# Fitting a minibinder to a charged patch on a putative nitroreductase

The site on this putative NAD(P)H nitroreductase from Pseudomonadota posed an awkward chemical problem: acidic and basic side chains lay close together, among small alanines and glycines. Charged groups are comfortable in water, so a binder has to repay them for any water it displaces.

Target sequence: MHDSVLERVTLRRSLGAKYLTTPAPSKEDYAEALTWAIAAPDHCHLSPARFVVIEERQKFADFFEAGALADGADQEGAQRARSKALKAPAMVAVVAKIDEHNERVPTHEQWMTVGAATSNFLAALELKGFAGKIVSGSSTHYRDAVDALCKKGEVIACWIMLGTAKPDAPGAEVRSIYDELLTYFS

Starting minibinder, 91 residues: GMTKEEALRAFARAMGVPMNIDYDNLSEDAKSAASVLVDATLAAGGGLPSPRQIKEAAHRKGFDEDELLEDLAEVMDAEAIEKLRRYLDSD

Folding the sequences together gives this model.
């Protein structure tokens, strides 16, 4: 089942960090994934998504620990947050620049482009033999992470945890297709 | 008080689900997830914790709802996890 890009992409499933091991994507792998990401439909070519490979993992573990404490976690919760920043072989931030005052492109279209770019990035890495998962939630708002990654007008849209799937990872996900998901106006 | 195992048994009875209470043989992630249920049950005085009590305990221990349910897979079967998910969504 190696012969079709369509088949490979439709079988992709998200795998959390506990199912990921080395190798992580190389710089060349990320560069290729970026070419797929920028192919996303992008009204007026705003380039609302950019990708940051987090190499300073211990620094981000510190950011997650501190952010969790500021957000009401206890010491055990803060240590858990720290561990999440370290568990996957690779971690990428998706940073979104949303222009709320754009007269031609409403913000929902800009967010659709961010999602499309992220999905293309993941699809390219899947075809190169990697696996991963989009992770979001409170950590995308942690002050130190935002200060480290974001310029004015930018937010962390999500994290991508990446690696190579372990032998015991769950296999391809069977997806239900419902009639209402594709209809014809007649 | 109530031991971790006693709290998990109380939770299992109150929710009407089977649970694997062999605490010492759980992975570290599963122990942390089970401790959310322990803390919520203790906050409820040994009764069925409300969805809010479970969510607050999860938040303090660094879980969102999806993470909690995923890491409870060593403790609860798929049917029990779906029942808990529906209970949490009833808030």

Every structure and outcome here came from computation, and none was measured at the bench. Each mutant was compared with the parent sequence, meaning the best design up to that point. Residues belong to the binder unless marked as the target's.

## The early helices and the loop after helix 3

D29I replaced a helix 2 aspartate that formed salt bridges with target R80 and K87. With this substitution, predicted binding weakened. The isoleucine found no lasting partner, so losing those charge pairs was the likely cost.

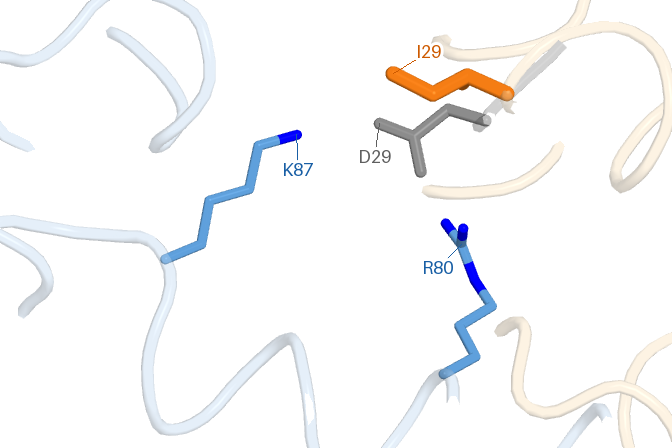
D29I beside target R80 and K87, with the old side chain gray, the new one orange and target residues blue. Dashes in these pictures mark polar contacts in a single prediction; the discussion ignores those that don't recur across predictions.

G62F changed a loop glycine whose backbone hydrogen-bonded to target R80 and K84. According to the prediction, this mutant bound better, and it became the parent sequence. The phenylalanine kept the R80 bond and lay against target A68, G77, R80, A81 and K84, while E70 switched from target K133 to K18. The ring probably helped by covering a nonpolar patch made of small residues and the carbon stems of charged ones.

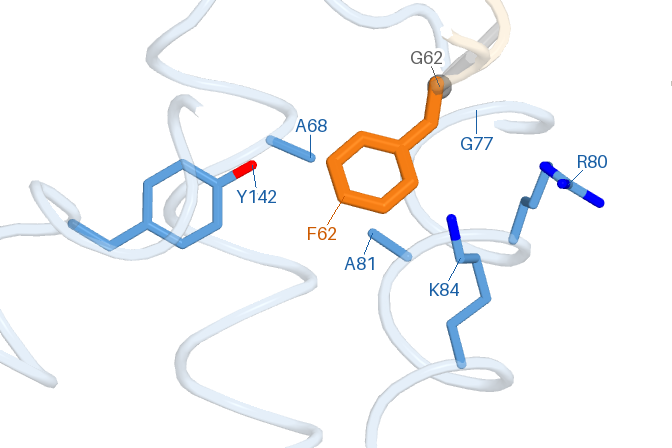
G62F among target A68, G77, R80, A81, K84 and Y142.

R9E reversed a charge on helix 1, where the arginine had no stable contact with the target. When this change was made, the binder was expected to bind worse. The glutamate had no partner either, so the contacts did not explain the result.

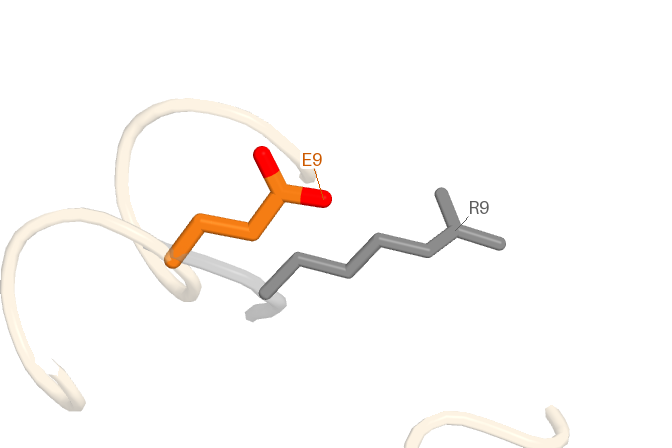
R9E, with no target residue near enough to draw.

H59D and F62Y came together, altering a helix 3 histidine bonded to the backbone of target D71 and the ring on the nonpolar patch. Predicted affinity went sharply down, and the complex could not be modelled reliably. An aspartate near target D71 may have been repelled, or the tyrosine hydroxyl may have fitted poorly, but the pair left the blame unassigned.

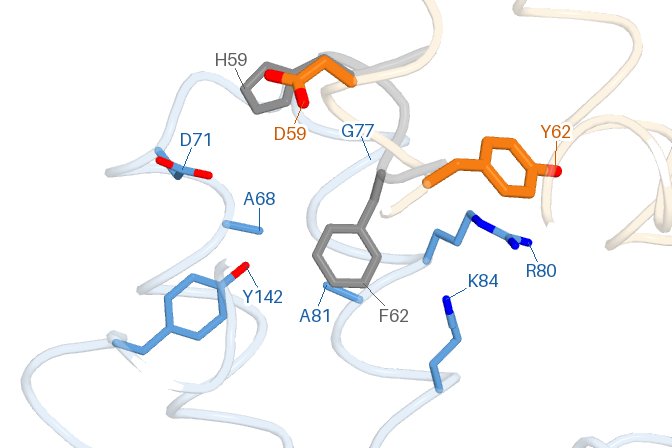
H59D and F62Y laid onto the parent's pose, with target A68, D71, G77, R80, A81, K84 and Y142.

F62E and E70D replaced that same ring and shortened the helix 4 acid paired with target K18. With both in place, modelled binding held about steady, and the parent sequence stayed. E62 rested against target A68, G77, R80 and A81 and formed a salt bridge with target K84, while D70 kept its lysine partner. The new charge pair may have offset the loss of the ring.

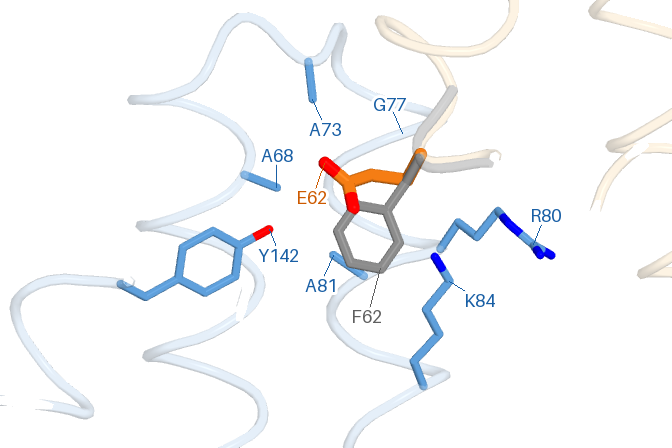
F62E among target A68, A73, G77, R80, A81, K84 and Y142.

## Helix 4 and its neighbors

E70K put a positive charge where glutamate had paired with target K18. The prediction had this mutant binding far worse than the parent sequence. No dependable placement emerged, but repulsion between the lysines would fit both this result and the apparent tolerance for aspartate.

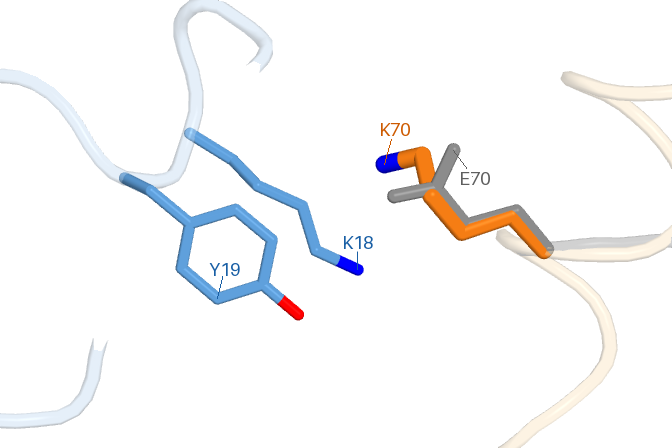
E70K laid onto the parent's pose, near target K18 and Y19.

A73R enlarged a helix 4 alanine that made no consistent target contact. Once the arginine was introduced, expected binding became much worse. It found no partner itself. Elsewhere, H59 lost its bond to target D71 and F62 left target A68, although hydrogen bonds appeared to target Y19, G72 and K84. The effect may have been indirect, and its cause was unclear.

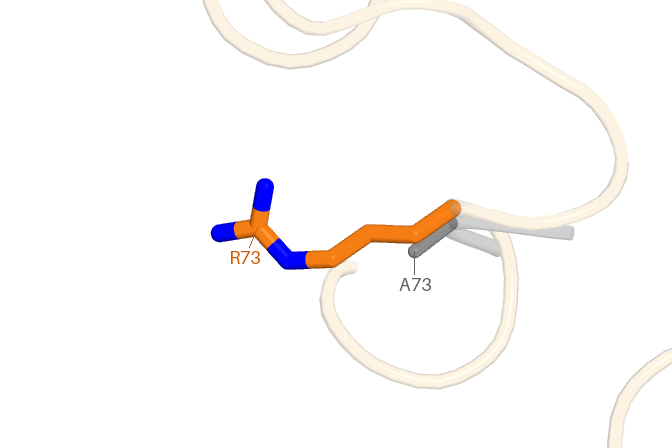
A73R, with no target residue within drawing range.

F63D and E67F exchanged chemistries between a loop ring resting on target R80 and a helix 4 acid bridging target R80 and K84. Computed affinity dropped steeply, with no credible bound arrangement. Removing both kinds of support from target R80 was a plausible cause, though this mutant could not separate them.

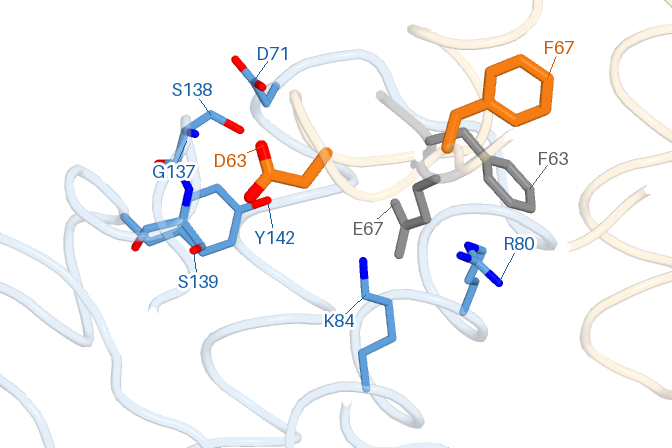
F63D and E67F laid onto the parent's pose, with target D71, R80, K84, G137, S138, S139 and Y142.

## Where helix 3 meets the loop

K61H and F62Q replaced the helix 3 lysine that bridged target D74 and E76, along with the ring on the nonpolar patch. With these substitutions, predicted binding weakened greatly, and the binder's position was left uncertain. Histidine is mostly neutral and probably served the two acids poorly, although the glutamine may also have contributed.

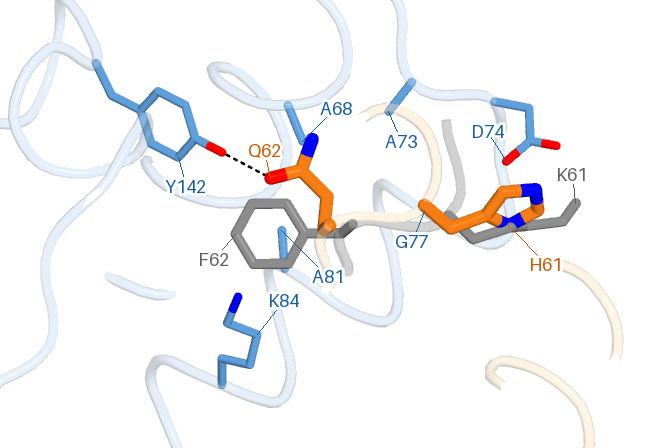
K61H and F62Q with target A68, A73, D74, G77, A81, K84 and Y142.

H59K and F62V changed the histidine bonded to target D71 and, again, the loop ring. According to the prediction, the pair bound better than the parent sequence, and both were carried forward. K59 had no steady partner, and K61 stopped leaning on target E76. V62 touched target G77 and A81, with backbone bonds to target R80 and K84. A compact nonpolar group may have been enough for this patch, but neither substitution could be credited alone.

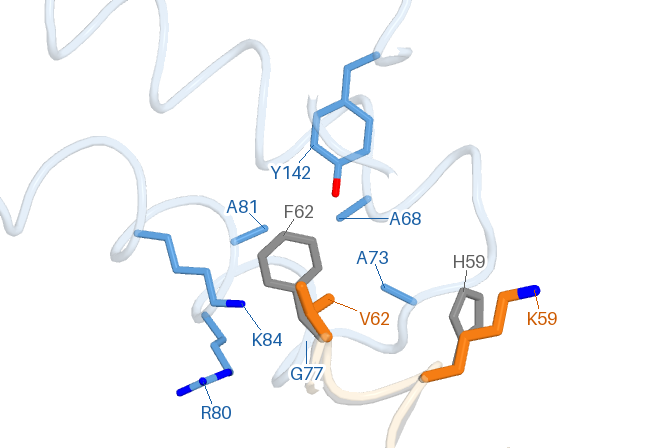
H59K and F62V with target A68, A73, G77, R80, A81, K84 and Y142.

F63D, now alone, removed the ring lying against target R80. When it was made, the binder was predicted to bind far worse. The aspartate still touched that arginine and even formed a salt bridge with it, but E67 lost its own bridge there, and E70 moved from target K18 to K133. The new acid seemingly displaced an existing partner while giving up the ring's bulk.

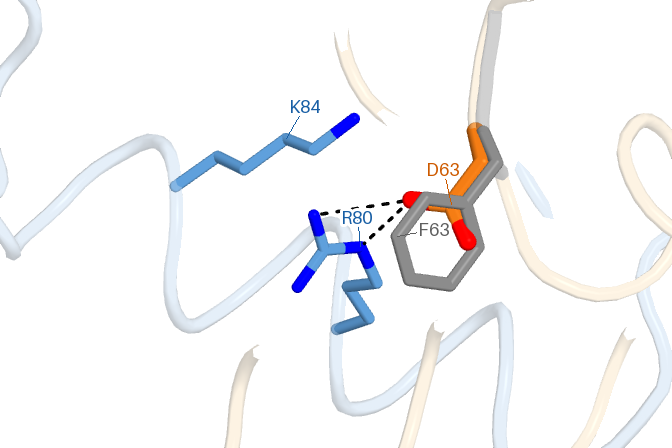
F63D beside target R80 and K84.

## Helix 2 opposite target E76

S35H enlarged a helix 2 serine that hydrogen-bonded to target E76. Predicted affinity went up, and this mutant became the parent sequence. Histidine kept the bond and also pressed against the glutamate, which gained a hydrogen bond from S32 and contact with K61. Enclosing that acid more snugly probably explained the gain.

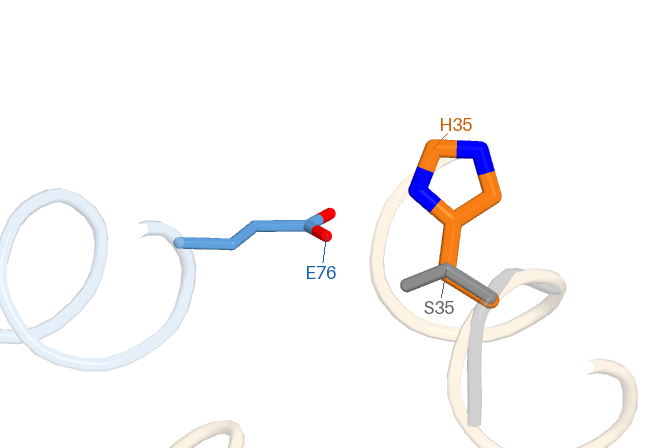
S35H beside target E76.

H35N swapped that histidine, with its bond and close fit to target E76, for an amide. With asparagine, computed binding was essentially unchanged, so histidine stayed. N35 made both contacts, although the S32 bond disappeared. This suggested that a polar group longer than serine mattered more than the ring itself.

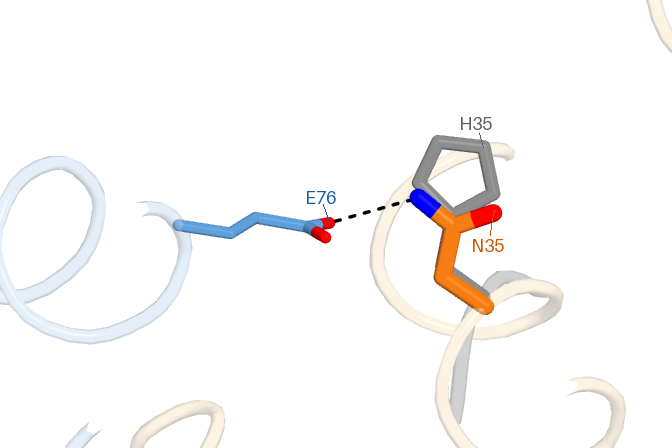
H35N beside target E76.

## Around target D74 and R80

R60S trimmed a helix 3 arginine whose backbone bonded to the backbone of target D74. The prediction placed this mutant's binding far below that of the parent sequence, and gave no trustworthy complex. Serine has the same backbone groups, so that contact alone did not explain the loss.

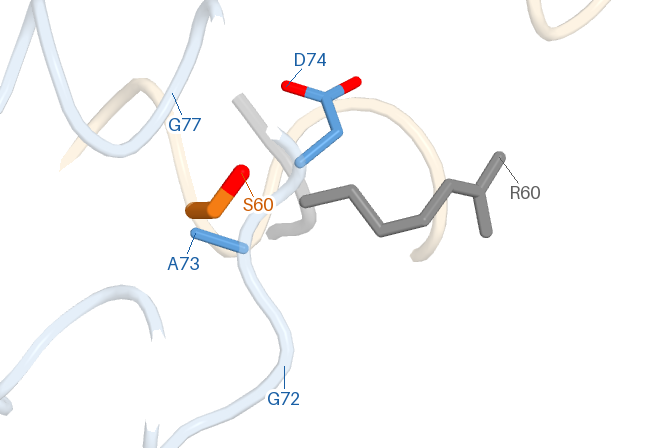
R60S laid onto the parent's pose, near target G72, A73, D74 and G77.

R60H put a ring at the same position, backbone to backbone with target D74. When histidine went in, expected binding was much worse. The binder shifted, H60 settled against target A68, D71, A73 and Y142, and K59 paired with target D71, but K61 lost its bridge to target D74. Taken with the serine result, this suggested that arginine helped maintain the original alignment.

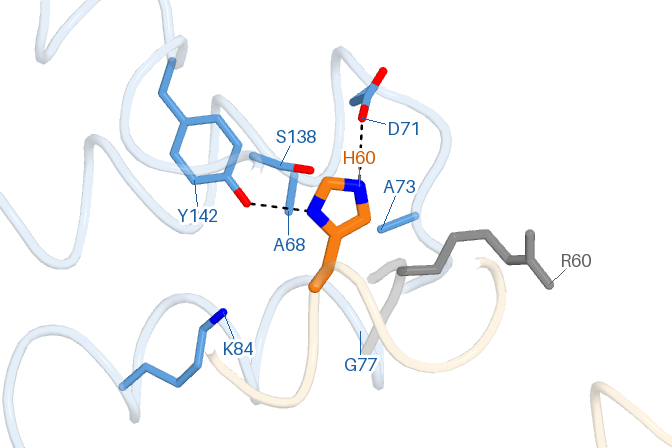
R60H with the old binder laid onto the new pose, showing target A68, D71, A73, G77, K84, S138 and Y142.

F63P replaced the loop ring on target R80 with proline. Modelled affinity fell a long way. The binder moved, proline only grazed target R80, S138 and Y142, and V62 lost its contact with target G77 and its backbone bond to target R80. As with aspartate, the missing ring was a likely cause, perhaps compounded by proline's restricted backbone.

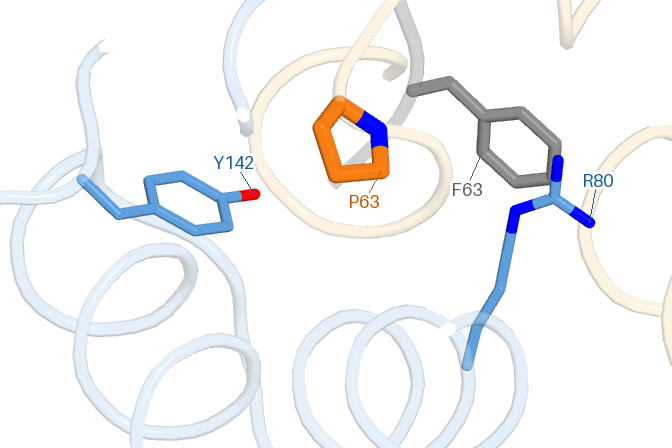
F63P with the old binder laid onto the new pose, showing target R80 and Y142.

D39I removed a helix 2 acid that sat near another negative charge, target D74. With isoleucine there, predicted binding weakened severely. The new residue made no lasting contact, and target E76 lost its S32 bond and its packing with H35, although R60 and K61 now leaned on target D74. Disturbing helix 2 apparently outweighed any relief from repulsion.

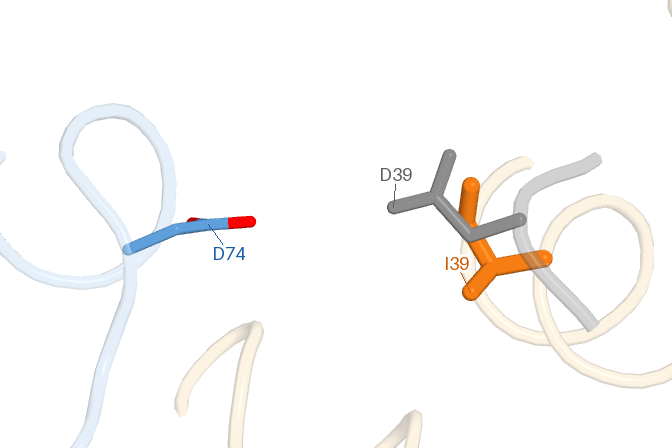
D39I near target D74.

K61S and E67D shortened both the lysine bridging target D74 and E76 and the glutamate bridging target R80 and K84. According to the prediction, this mutant bound far worse than the parent sequence. S61 merely brushed target G77 and R80, D67 paired with target K84 and K133, and H35 let go of target E76. Losing hold of the target's acids probably hurt, though the substitutions were not tested separately.

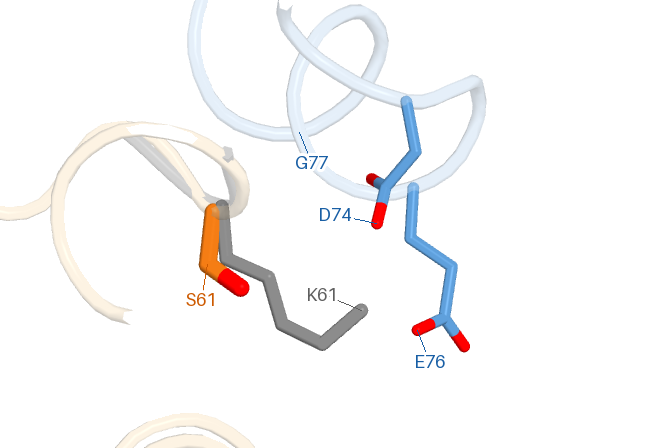
K61S with target D74, E76 and G77.

## The interface as a whole

The best design carried S35H, H59K and G62V relative to the start. It was predicted to bind far better than the starting design, and its interface was modelled with confidence.

Final sequence: GMTKEEALRAFARAMGVPMNIDYDNLSEDAKSAAHVLVDATLAAGGGLPSPRQIKEAAKRKVFDEDELLEDLAEVMDAEAIEKLRRYLDSD

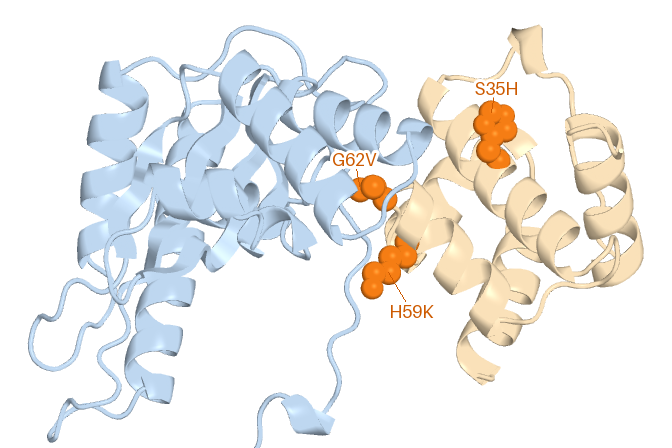
The final complex, with the target pale blue, the binder pale orange and side chains that differ from the start as orange spheres.

The predictions favored a binder that answered each charged region in turn. On the basic side, the acids D29, E67 and D71 surrounded target R80, with D29 also reaching target K87 and E67 reaching target K84, while an acid at 70 faced target K18. On the acidic side, K61 bridged target D74 and E76, and histidine or asparagine at 35 fitted against the latter.

Between these regions, the predictions favored phenylalanine at 63, arginine at 60, and a side chain at 62 that covered target G77 and A81. Phenylalanine did that on its own, and valine did so alongside K59.

They disfavored isoleucine at 29 or 39, a positive charge at 70, and the charge changes tried at 9 and 73, even though neither of those positions held a steady target contact. New contacts alone were a poor guide, since several mutants gained them while disturbing the existing network and were predicted to bind far worse.